Substitutions in an antibody Fv modelled against bacterial ribosomal protein uS17

The starting design was an antibody Fv, comprising heavy-chain and light-chain variable domains, placed against uS17, a protein of the bacterial small ribosomal subunit. All structures and effects on binding described here were computed, and none has been tested by experiment. Residues are numbered sequentially along each chain, not by an antibody convention.

Target: MAEPNPPHSQIPPPVPAAYTRGSRKTRTGEVISSSMNKTIVVRTVTRVPHPKFGKIVSQMKKFYVHDEANKAKTGDTVRIMETRPLSKLKRWRLVEIIQK

Starting design: VH: DVQLQESGPSLVKPSQTLSLTCSVTGDSIFSGYGSWIRKFPGNRLEYMGYVLSEDFIFYNPSLKSRISITRDTSKNQYYLDLNSVTTEDTATYYCANFNIYYWGQGTLVTVSA VL: DIVLTQSPATLSVTPGNSVSLSCRASQSVEDSLHWYQQKSHESPRLLIKYSKIRESGIPSRFRGRGRGTRFRLSINSVETEDFGMYFCQQSGDERKTFGGGTKLEIK

The two are predicted to dock like this:
Amino acid sequence: MAEPNPPHSQIPPPVPAAYTRGSRKTRTGEVISSSMNKTIVVRTVTRVPHPKFGKIVSQMKKFYVHDEANKAKTGDTVRIMETRPLSKLKRWRLVEIIQK
Amino acid sequence: DVQLQESGPSLVKPSQTLSLTCSVTGDSIFSGYGSWIRKFPGNRLEYMGYVLSEDFIFYNPSLKSRISITRDTSKNQYYLDLNSVTTEDTATYYCANFNIYYWGQGTLVTVSA
Amino acid sequence: DIVLTQSPATLSVTPGNSVSLSCRASQSVEDSLHWYQQKSHESPRLLIKYSKIRESGIPSRFRGRGRGTRFRLSINSVETEDFGMYFCQQSGDERKTFGGGTKLEIK
């Protein structure tokens, strides 16, 4: 009977503060710019009630998103996930290209 | 041509730490790997968590502080450590890419006295 | 927590007939619902991602639909190779919760 392998770590690393308060936010959107190095601009569309008329309208937001491998291109549909601030405007990371 | 392969002991005693390695060939783990999933007897699947970078980690709250997922990019490997195991941790353990679209072949780990 | 409830738990079918498997989420996951097949002694295999997008190499007899909280996987003209477990899985949050599965077995 073989002994189990020793653990790679005796003590787990501390859980980041985001874990203790909830999961990281994710969004799906379209890449509208991919010309920057390791940075894409992603537009998301959210449907919200109009404050005066109650009808559902579209609300658009833009996010600066880290793309480490420069994989995404303008027009791609992507999944992005909240991360620690990487710069003043860049607080999101590319996690999947859903459609090209 | 990408392959993920789990390795580690098949038998662990209660209260010990379960330690597994995922070896990835055909792609860099930097591209989006680091997931661990387990399947209990009775076909229940549980996502355990991921590591994408040292600052980008998620652990399933059901595992509390018992779990650690780490990586070594120079070896193109990532690791699962599960502390203080009980017989309820007996399962088949899988590594997978971040999105869990591509799975390793799985390794059965039995926790028994 | 997002709970996924699959039904039925077991589905018996004669090869050549068509079936539909159900997955219900306790809260909306929009289209972030994926379907896997797992045969005995094999790893799970992705069939459908984002409710409707068939993975490369998956036969066209597998079709997914749904959005929000109610999702279905259809298999037209079941073949003998299709028997096994089917799981839904959500990626609306990091928990990536799985359903309890539907066993597809020969009648």

In the starting model, heavy-chain CDR-H2 lay against a basic part of the target, with Tyr50, Asp55, Phe56 and Ile57 gathered around the target's Arg24. Heavy-chain Phe98 and Tyr101, in CDR-H3, met strand residues Met81, Val95 and Glu96 of the target. Light-chain CDR-L2 covered target Glu96, Ile98 and Gln99, while CDR-L3 reached target Arg24 and Arg79. The target's proline-rich N-terminal segment ran along the heavy-chain framework. Each candidate was made from, and compared with, the best design so far, termed the reference.

1. Taken on its own, heavy-chain Ser31Tyr appeared roughly neutral for predicted binding. The CDR-H1 serine had only grazed target Lys71, whereas the larger tyrosine rested on target Glu68 and Ala69. Heavy-chain Ser19 and Leu52 also gained packing against target Asn5 and Arg93, respectively. The added contact brought no clear benefit, and the starting design remained the reference.

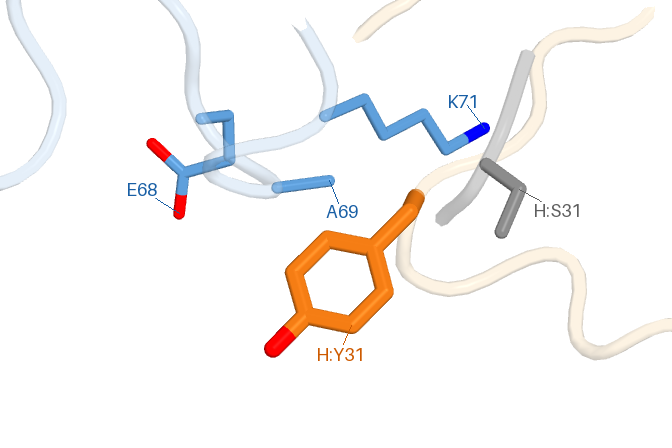
Heavy-chain Ser31Tyr near target Glu68, Ala69 and Lys71, with the old side chain in gray, the new one in orange and target residues in blue. These views use one predicted model apiece and draw its polar contacts as dashes; only those that persist from model to model count as bonds in the text.

2. Following heavy-chain Phe56Gly, the target was predicted to be bound less well than by the reference. The phenylalanine had packed against target Arg24, Met81, Thr83 and Arg93, but glycine kept only a faint contact with Arg24. The pose shifted, and light-chain Glu94 lost its packing on that arginine. A new salt bridge from heavy-chain Glu54 to target Arg93 apparently did not compensate for the missing side chain, and the candidate was dropped.

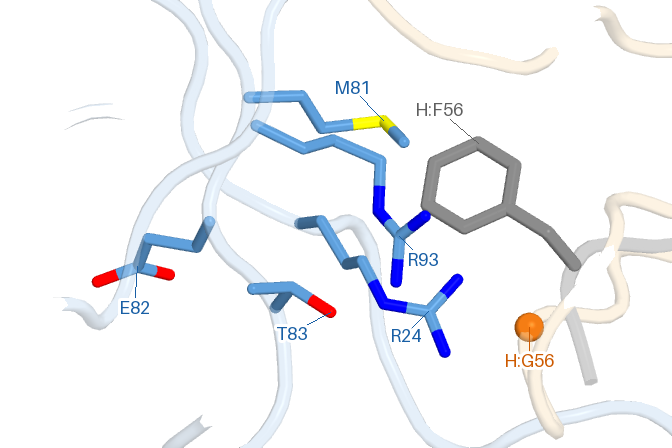
Heavy-chain Phe56Gly with target Arg24, Met81, Thr83 and Arg93.

3. There was reason to expect that heavy-chain Tyr101Arg would make binding much weaker. The tyrosine had both packed against and hydrogen-bonded to target Glu96, and with arginine no reliable pose was obtained. Although arginine can pair with glutamate, the site probably depended on a flat ring presenting a hydroxyl, which opposite charge could not replace. Tyrosine was retained.

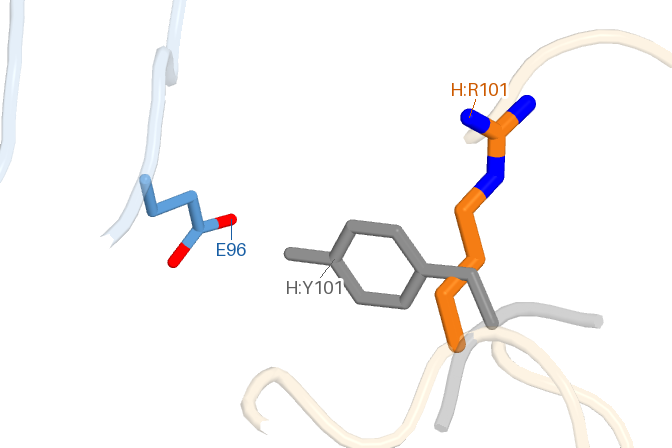
Heavy-chain Tyr101Arg beside target Glu96.

4. Taken together, heavy-chain Phe30Arg and Phe98Asp appeared to disfavor predicted binding strongly. Phe30, in CDR-H1, had made no consistent contact, while Phe98 had covered target Met81 and Val95. The candidate could not be placed with confidence and was discarded. A carboxylate against those nonpolar side chains was a plausible cause, although the two substitutions were not separated.

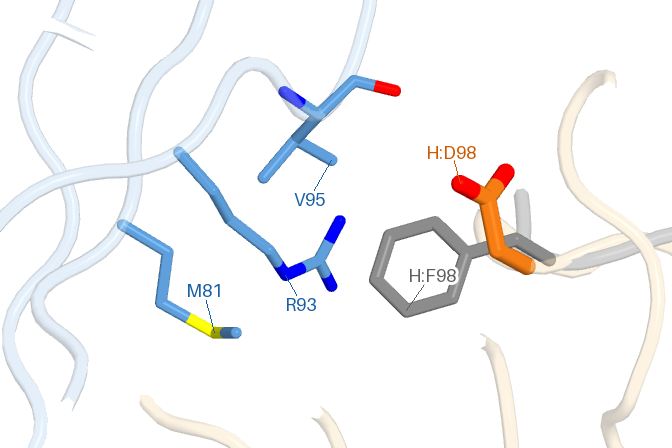
Heavy-chain Phe98Asp with target Met81, Arg93 and Val95.

5. With heavy-chain Tyr101Arg and light-chain Ser32Arg, the target was expected to be bound far less well than by the reference. No dependable pose emerged, and neither change was kept. The CDR-L1 serine had lightly touched target Arg79, so an arginine there might have met repulsion. However, the heavy-chain substitution had produced a similar result alone, leaving the light-chain contribution unknown.

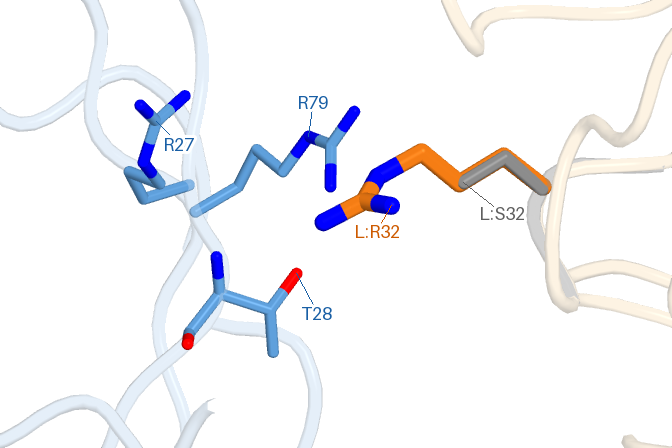
Light-chain Ser32Arg, superposed on the earlier design's pose, with target Arg27, Thr28 and Arg79.

6. The pairing of heavy-chain Asp55Leu and Tyr101Glu was expected to make binding much weaker. Asp55 had formed a salt bridge with target Arg84 and a backbone hydrogen bond to target Arg24. Leucine could not sustain the salt bridge, and glutamate would have put a like charge where Tyr101 had met target Glu96. Either might explain the absence of a credible pose, and the reference stood.

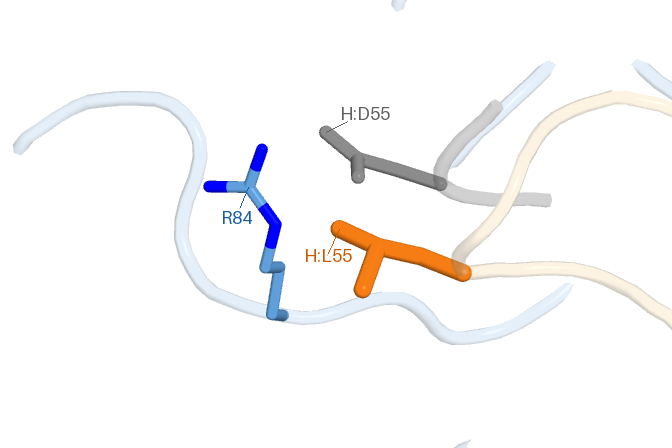
Heavy-chain Asp55Leu beside target Arg84.

7. On its own, light-chain Ile53Asn appeared highly unfavorable for predicted binding. The CDR-L2 isoleucine had packed against target Gln99, and the asparagine candidate had no well-defined pose. A polar amide may have been a poor replacement for nonpolar bulk, but this modest contact did not account for so large an effect. Isoleucine was kept.

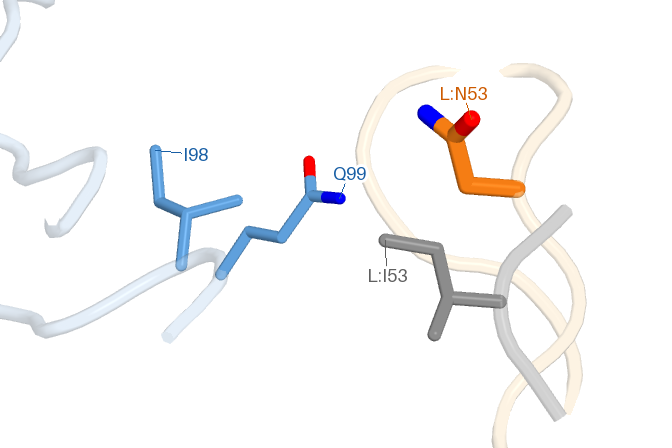
Light-chain Ile53Asn with target Ile98 and Gln99.

8. After heavy-chain Tyr50Ser, the target was predicted to be bound more weakly than by the reference. The tyrosine had hydrogen-bonded to target Arg24, which the shorter serine presumably could not reach. Heavy-chain Asp55, Phe56 and Asp81 also lost contacts with target Arg84, Met81 and Ser9, respectively. Gains between heavy-chain Tyr33 and target Val95, and between light-chain Asp93 and target Ser23, seemed insufficient, and the substitution was not adopted.

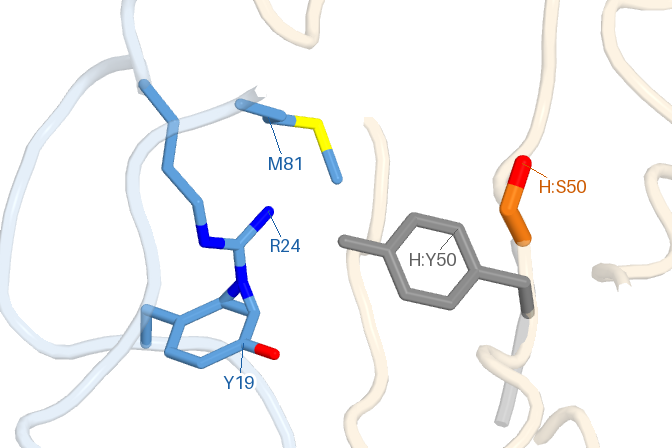
Heavy-chain Tyr50Ser with target Tyr19, Arg24 and Met81.

9. There were grounds to expect that heavy-chain Phe56Ala with Tyr101Met would weaken binding greatly. Alanine offered little in place of the ring lying against target Arg24, Met81, Thr83 and Arg93, and methionine lacked the hydroxyl that had bonded to target Glu96. The model gave no trustworthy pose, so the loss could not be apportioned. The reference was unchanged.

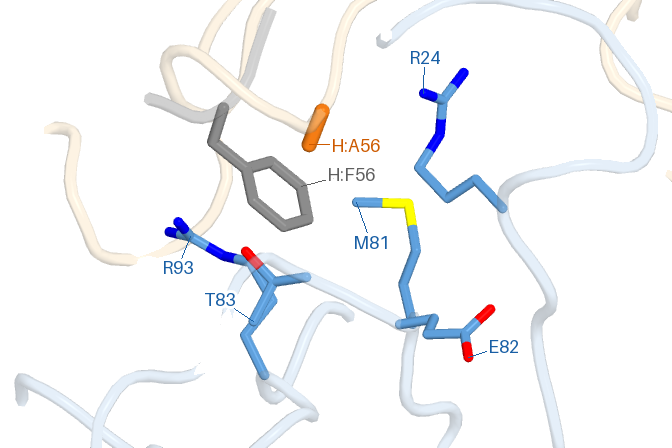
Heavy-chain Phe56Ala with target Arg24, Met81, Thr83 and Arg93.

10. In combination, heavy-chain Phe56Gly and Asn99Thr appeared to disfavor predicted binding severely. Asn99, in CDR-H3, had only brushed target Val95 and Glu96, yet the pair left no reliable pose and was set aside. Because the glycine alone had been less damaging, the β-branched threonine probably added to the loss, perhaps by altering the loop between heavy-chain Phe98 and Tyr101.

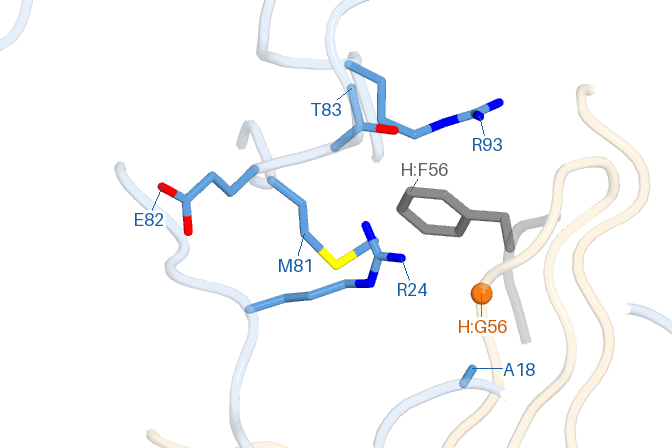
Heavy-chain Phe56Gly with target Ala18, Arg24, Met81, Thr83 and Arg93.

11. Following heavy-chain Phe56Asp and Ile57Val, the target was predicted to be bound better than by the reference. Asp56 replaced the ring's packing with a salt bridge to target Arg24, and the backbone hydrogen bond at position 57 moved from target Arg24 to Arg21. Heavy-chain Leu52 and Tyr59 gained packing on target Arg93 and Tyr19, respectively, while the links from heavy-chain Asp55 to target Arg84 and light-chain Ser91 to target Arg79 were lost. Unlike glycine or alanine, aspartate could complement the surrounding arginines, although its effect was not isolated from that of valine. This candidate became the reference.

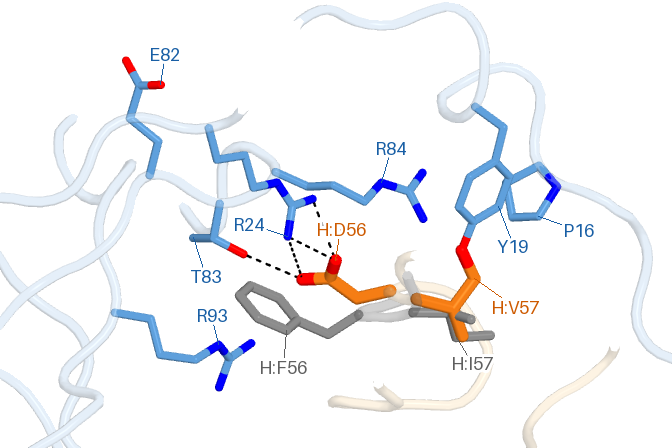
Heavy-chain Phe56Asp and Ile57Val with target Tyr19, Arg24, Arg84 and Arg93.

12. Heavy-chain Leu52Ala with Phe98Val was expected to make binding far weaker. Leu52 had packed on target Arg93, and Phe98 on target Met81 and Val95. Both replacements were nonpolar but smaller, and no convincing pose remained. Lost bulk against the target's strands was the likely cause, though neither position could be singled out, and the candidate was rejected.

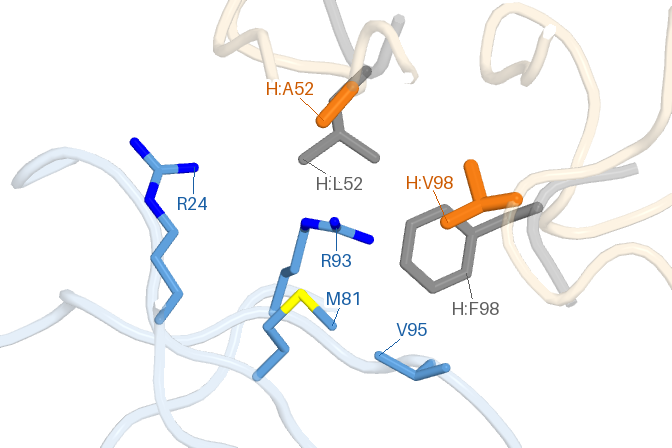
Heavy-chain Phe98Val and Leu52Ala with target Arg24, Met81, Arg93 and Val95.

13. Taken alone, heavy-chain Tyr33Phe appeared to leave predicted binding about the same. The CDR-H1 tyrosine had made glancing contact with target Arg93 and Leu94, and phenylalanine packed on Arg93. The hydroxyl therefore seemed dispensable, but its removal offered no clear advantage and the reference was retained.

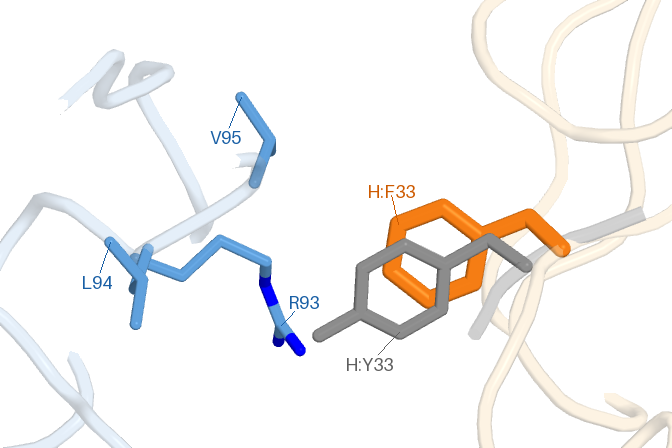
Heavy-chain Tyr33Phe with target Arg93, Leu94 and Val95.

14. With light-chain Asp93Thr, the target was expected to be bound more strongly than by the reference. The CDR-L3 aspartate had just touched target Ser23, and threonine made similarly light contact with target Ser23, Arg24 and Thr26. Light-chain Ser91 regained its backbone hydrogen bond to target Arg79, while heavy-chain Ser68 lost packing on target Pro13. The threonine's own contacts explained little, so it may have acted by adjusting the loop. The candidate became the reference.

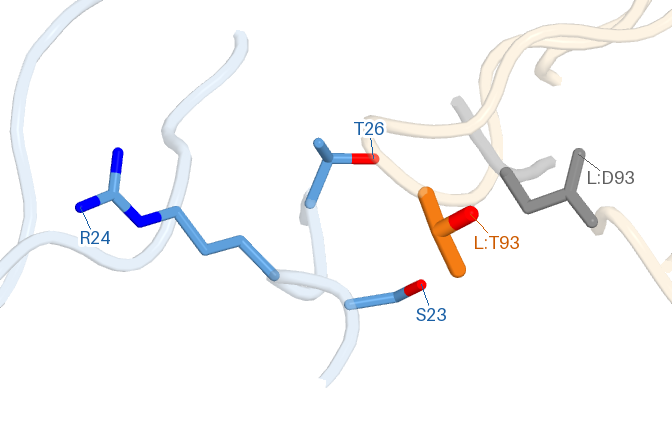
Light-chain Asp93Thr with target Ser23, Arg24 and Thr26.

15. There was reason to expect that heavy-chain Phe98Leu would make binding weaker. Leucine still packed on target Val95 but no longer on Met81, suggesting that an aromatic ring was needed to span both. New packing of heavy-chain Pro9 and Val12 on target Pro4 did not appear to offset this, and phenylalanine stayed.

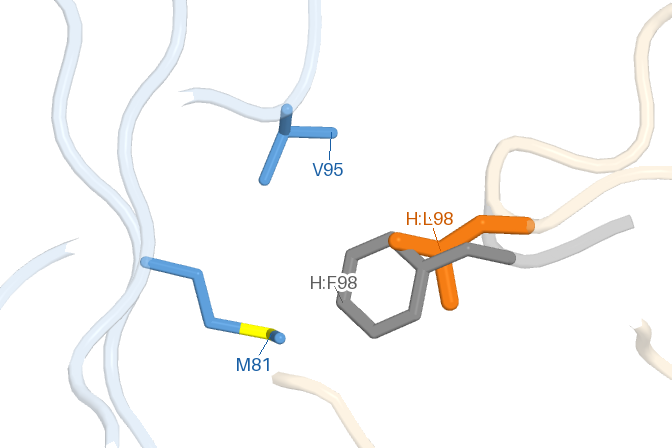
Heavy-chain Phe98Leu with target Met81 and Val95.

16. Taken together, heavy-chain Tyr33Phe and light-chain Gly92Asp appeared to favor predicted binding. In CDR-L3, Asp92 preserved the glycine's backbone hydrogen bonding to target Thr26 and added packing and a salt bridge with target Lys25. Heavy-chain position 33 made no persistent contact before or after. Since Tyr33Phe alone had been neutral in an earlier reference, the new charge pair was the likelier source of the gain. Both substitutions were carried forward.

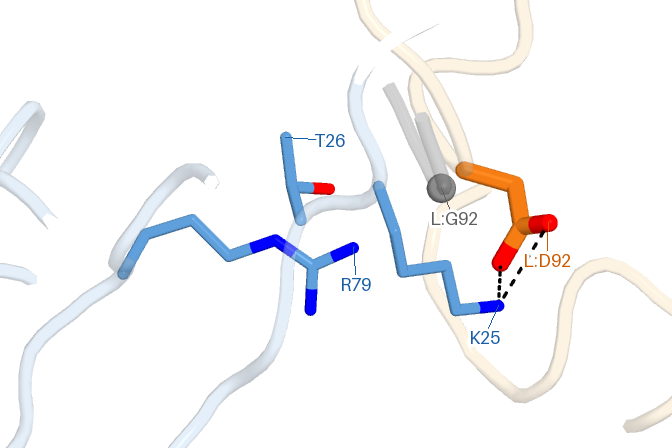
Light-chain Gly92Asp with target Lys25, Thr26 and Arg79.

17. Following heavy-chain Phe98Trp, the target was predicted to be bound about as well as by the reference. Tryptophan covered target Met81 and Val95, as phenylalanine had. Heavy-chain Phe33 gained packing on target Met81 and Arg93, and heavy-chain Ser31 on target Glu68, but heavy-chain Asp56 lost a salt bridge to target Arg93. The larger ring thus seemed tolerated without net benefit and was not adopted.

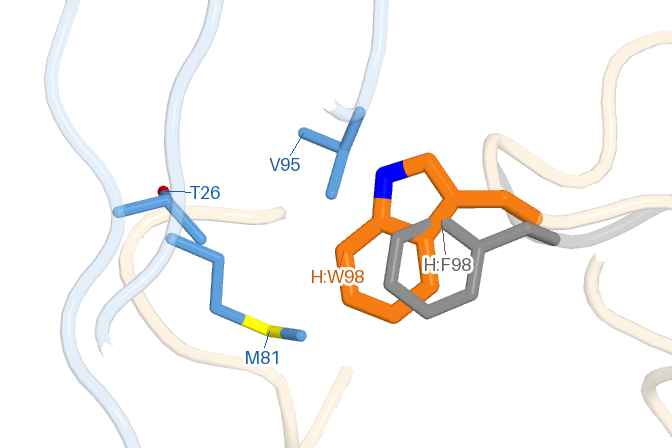
Heavy-chain Phe98Trp with target Thr26, Met81 and Val95.

The best design overall was candidate 16, which carried heavy-chain Tyr33Phe, Phe56Asp and Ile57Val, and light-chain Gly92Asp and Asp93Thr. Its predicted binding was far better than that of the starting design, although its interface was modelled with only moderate confidence.

Final design: VH: DVQLQESGPSLVKPSQTLSLTCSVTGDSIFSGFGSWIRKFPGNRLEYMGYVLSEDDVFYNPSLKSRISITRDTSKNQYYLDLNSVTTEDTATYYCANFNIYYWGQGTLVTVSA VL: DIVLTQSPATLSVTPGNSVSLSCRASQSVEDSLHWYQQKSHESPRLLIKYSKIRESGIPSRFRGRGRGTRFRLSINSVETEDFGMYFCQQSDTERKTFGGGTKLEIK

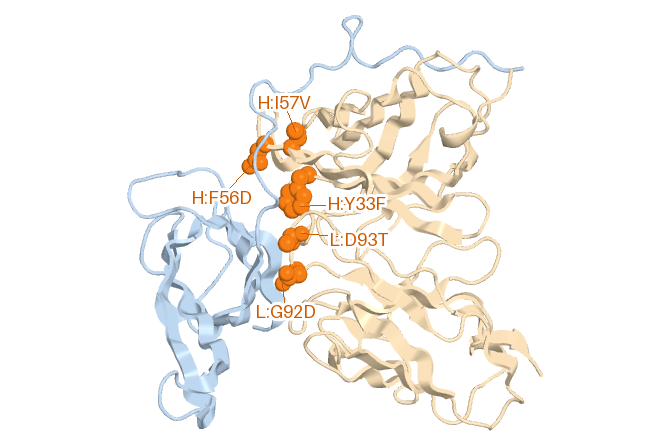
The final complex, with the target in pale blue, the binder in pale orange and side chains that differ from the start as orange spheres.

Against the target's basic residues, the predictions favored well-placed acidic and hydrogen-bonding side chains. In the final model, heavy-chain Asp56 bridged target Arg24, Arg84 and Arg93, heavy-chain Tyr50 bonded to target Arg24, and light-chain Asp92 and Glu94 paired with target Lys25 and Arg21, respectively. Negative charge was not preferred everywhere, since threonine outperformed aspartate at light-chain position 93. The heavy-chain framework, including Tyr79 and Asp81, continued to hold the target's N-terminal segment, but those contacts were not probed by substitution.

Against the target's strands, the predictions favored an aromatic ring at heavy-chain position 98 to cover target Met81 and Val95, tyrosine at heavy-chain position 101 to meet target Glu96, and isoleucine at light-chain position 53. They argued against leucine at heavy-chain position 98, arginine at heavy-chain position 101, asparagine at light-chain position 53, and cutting heavy-chain positions 50 and 56 back to side chains that neither packed nor paired with the target.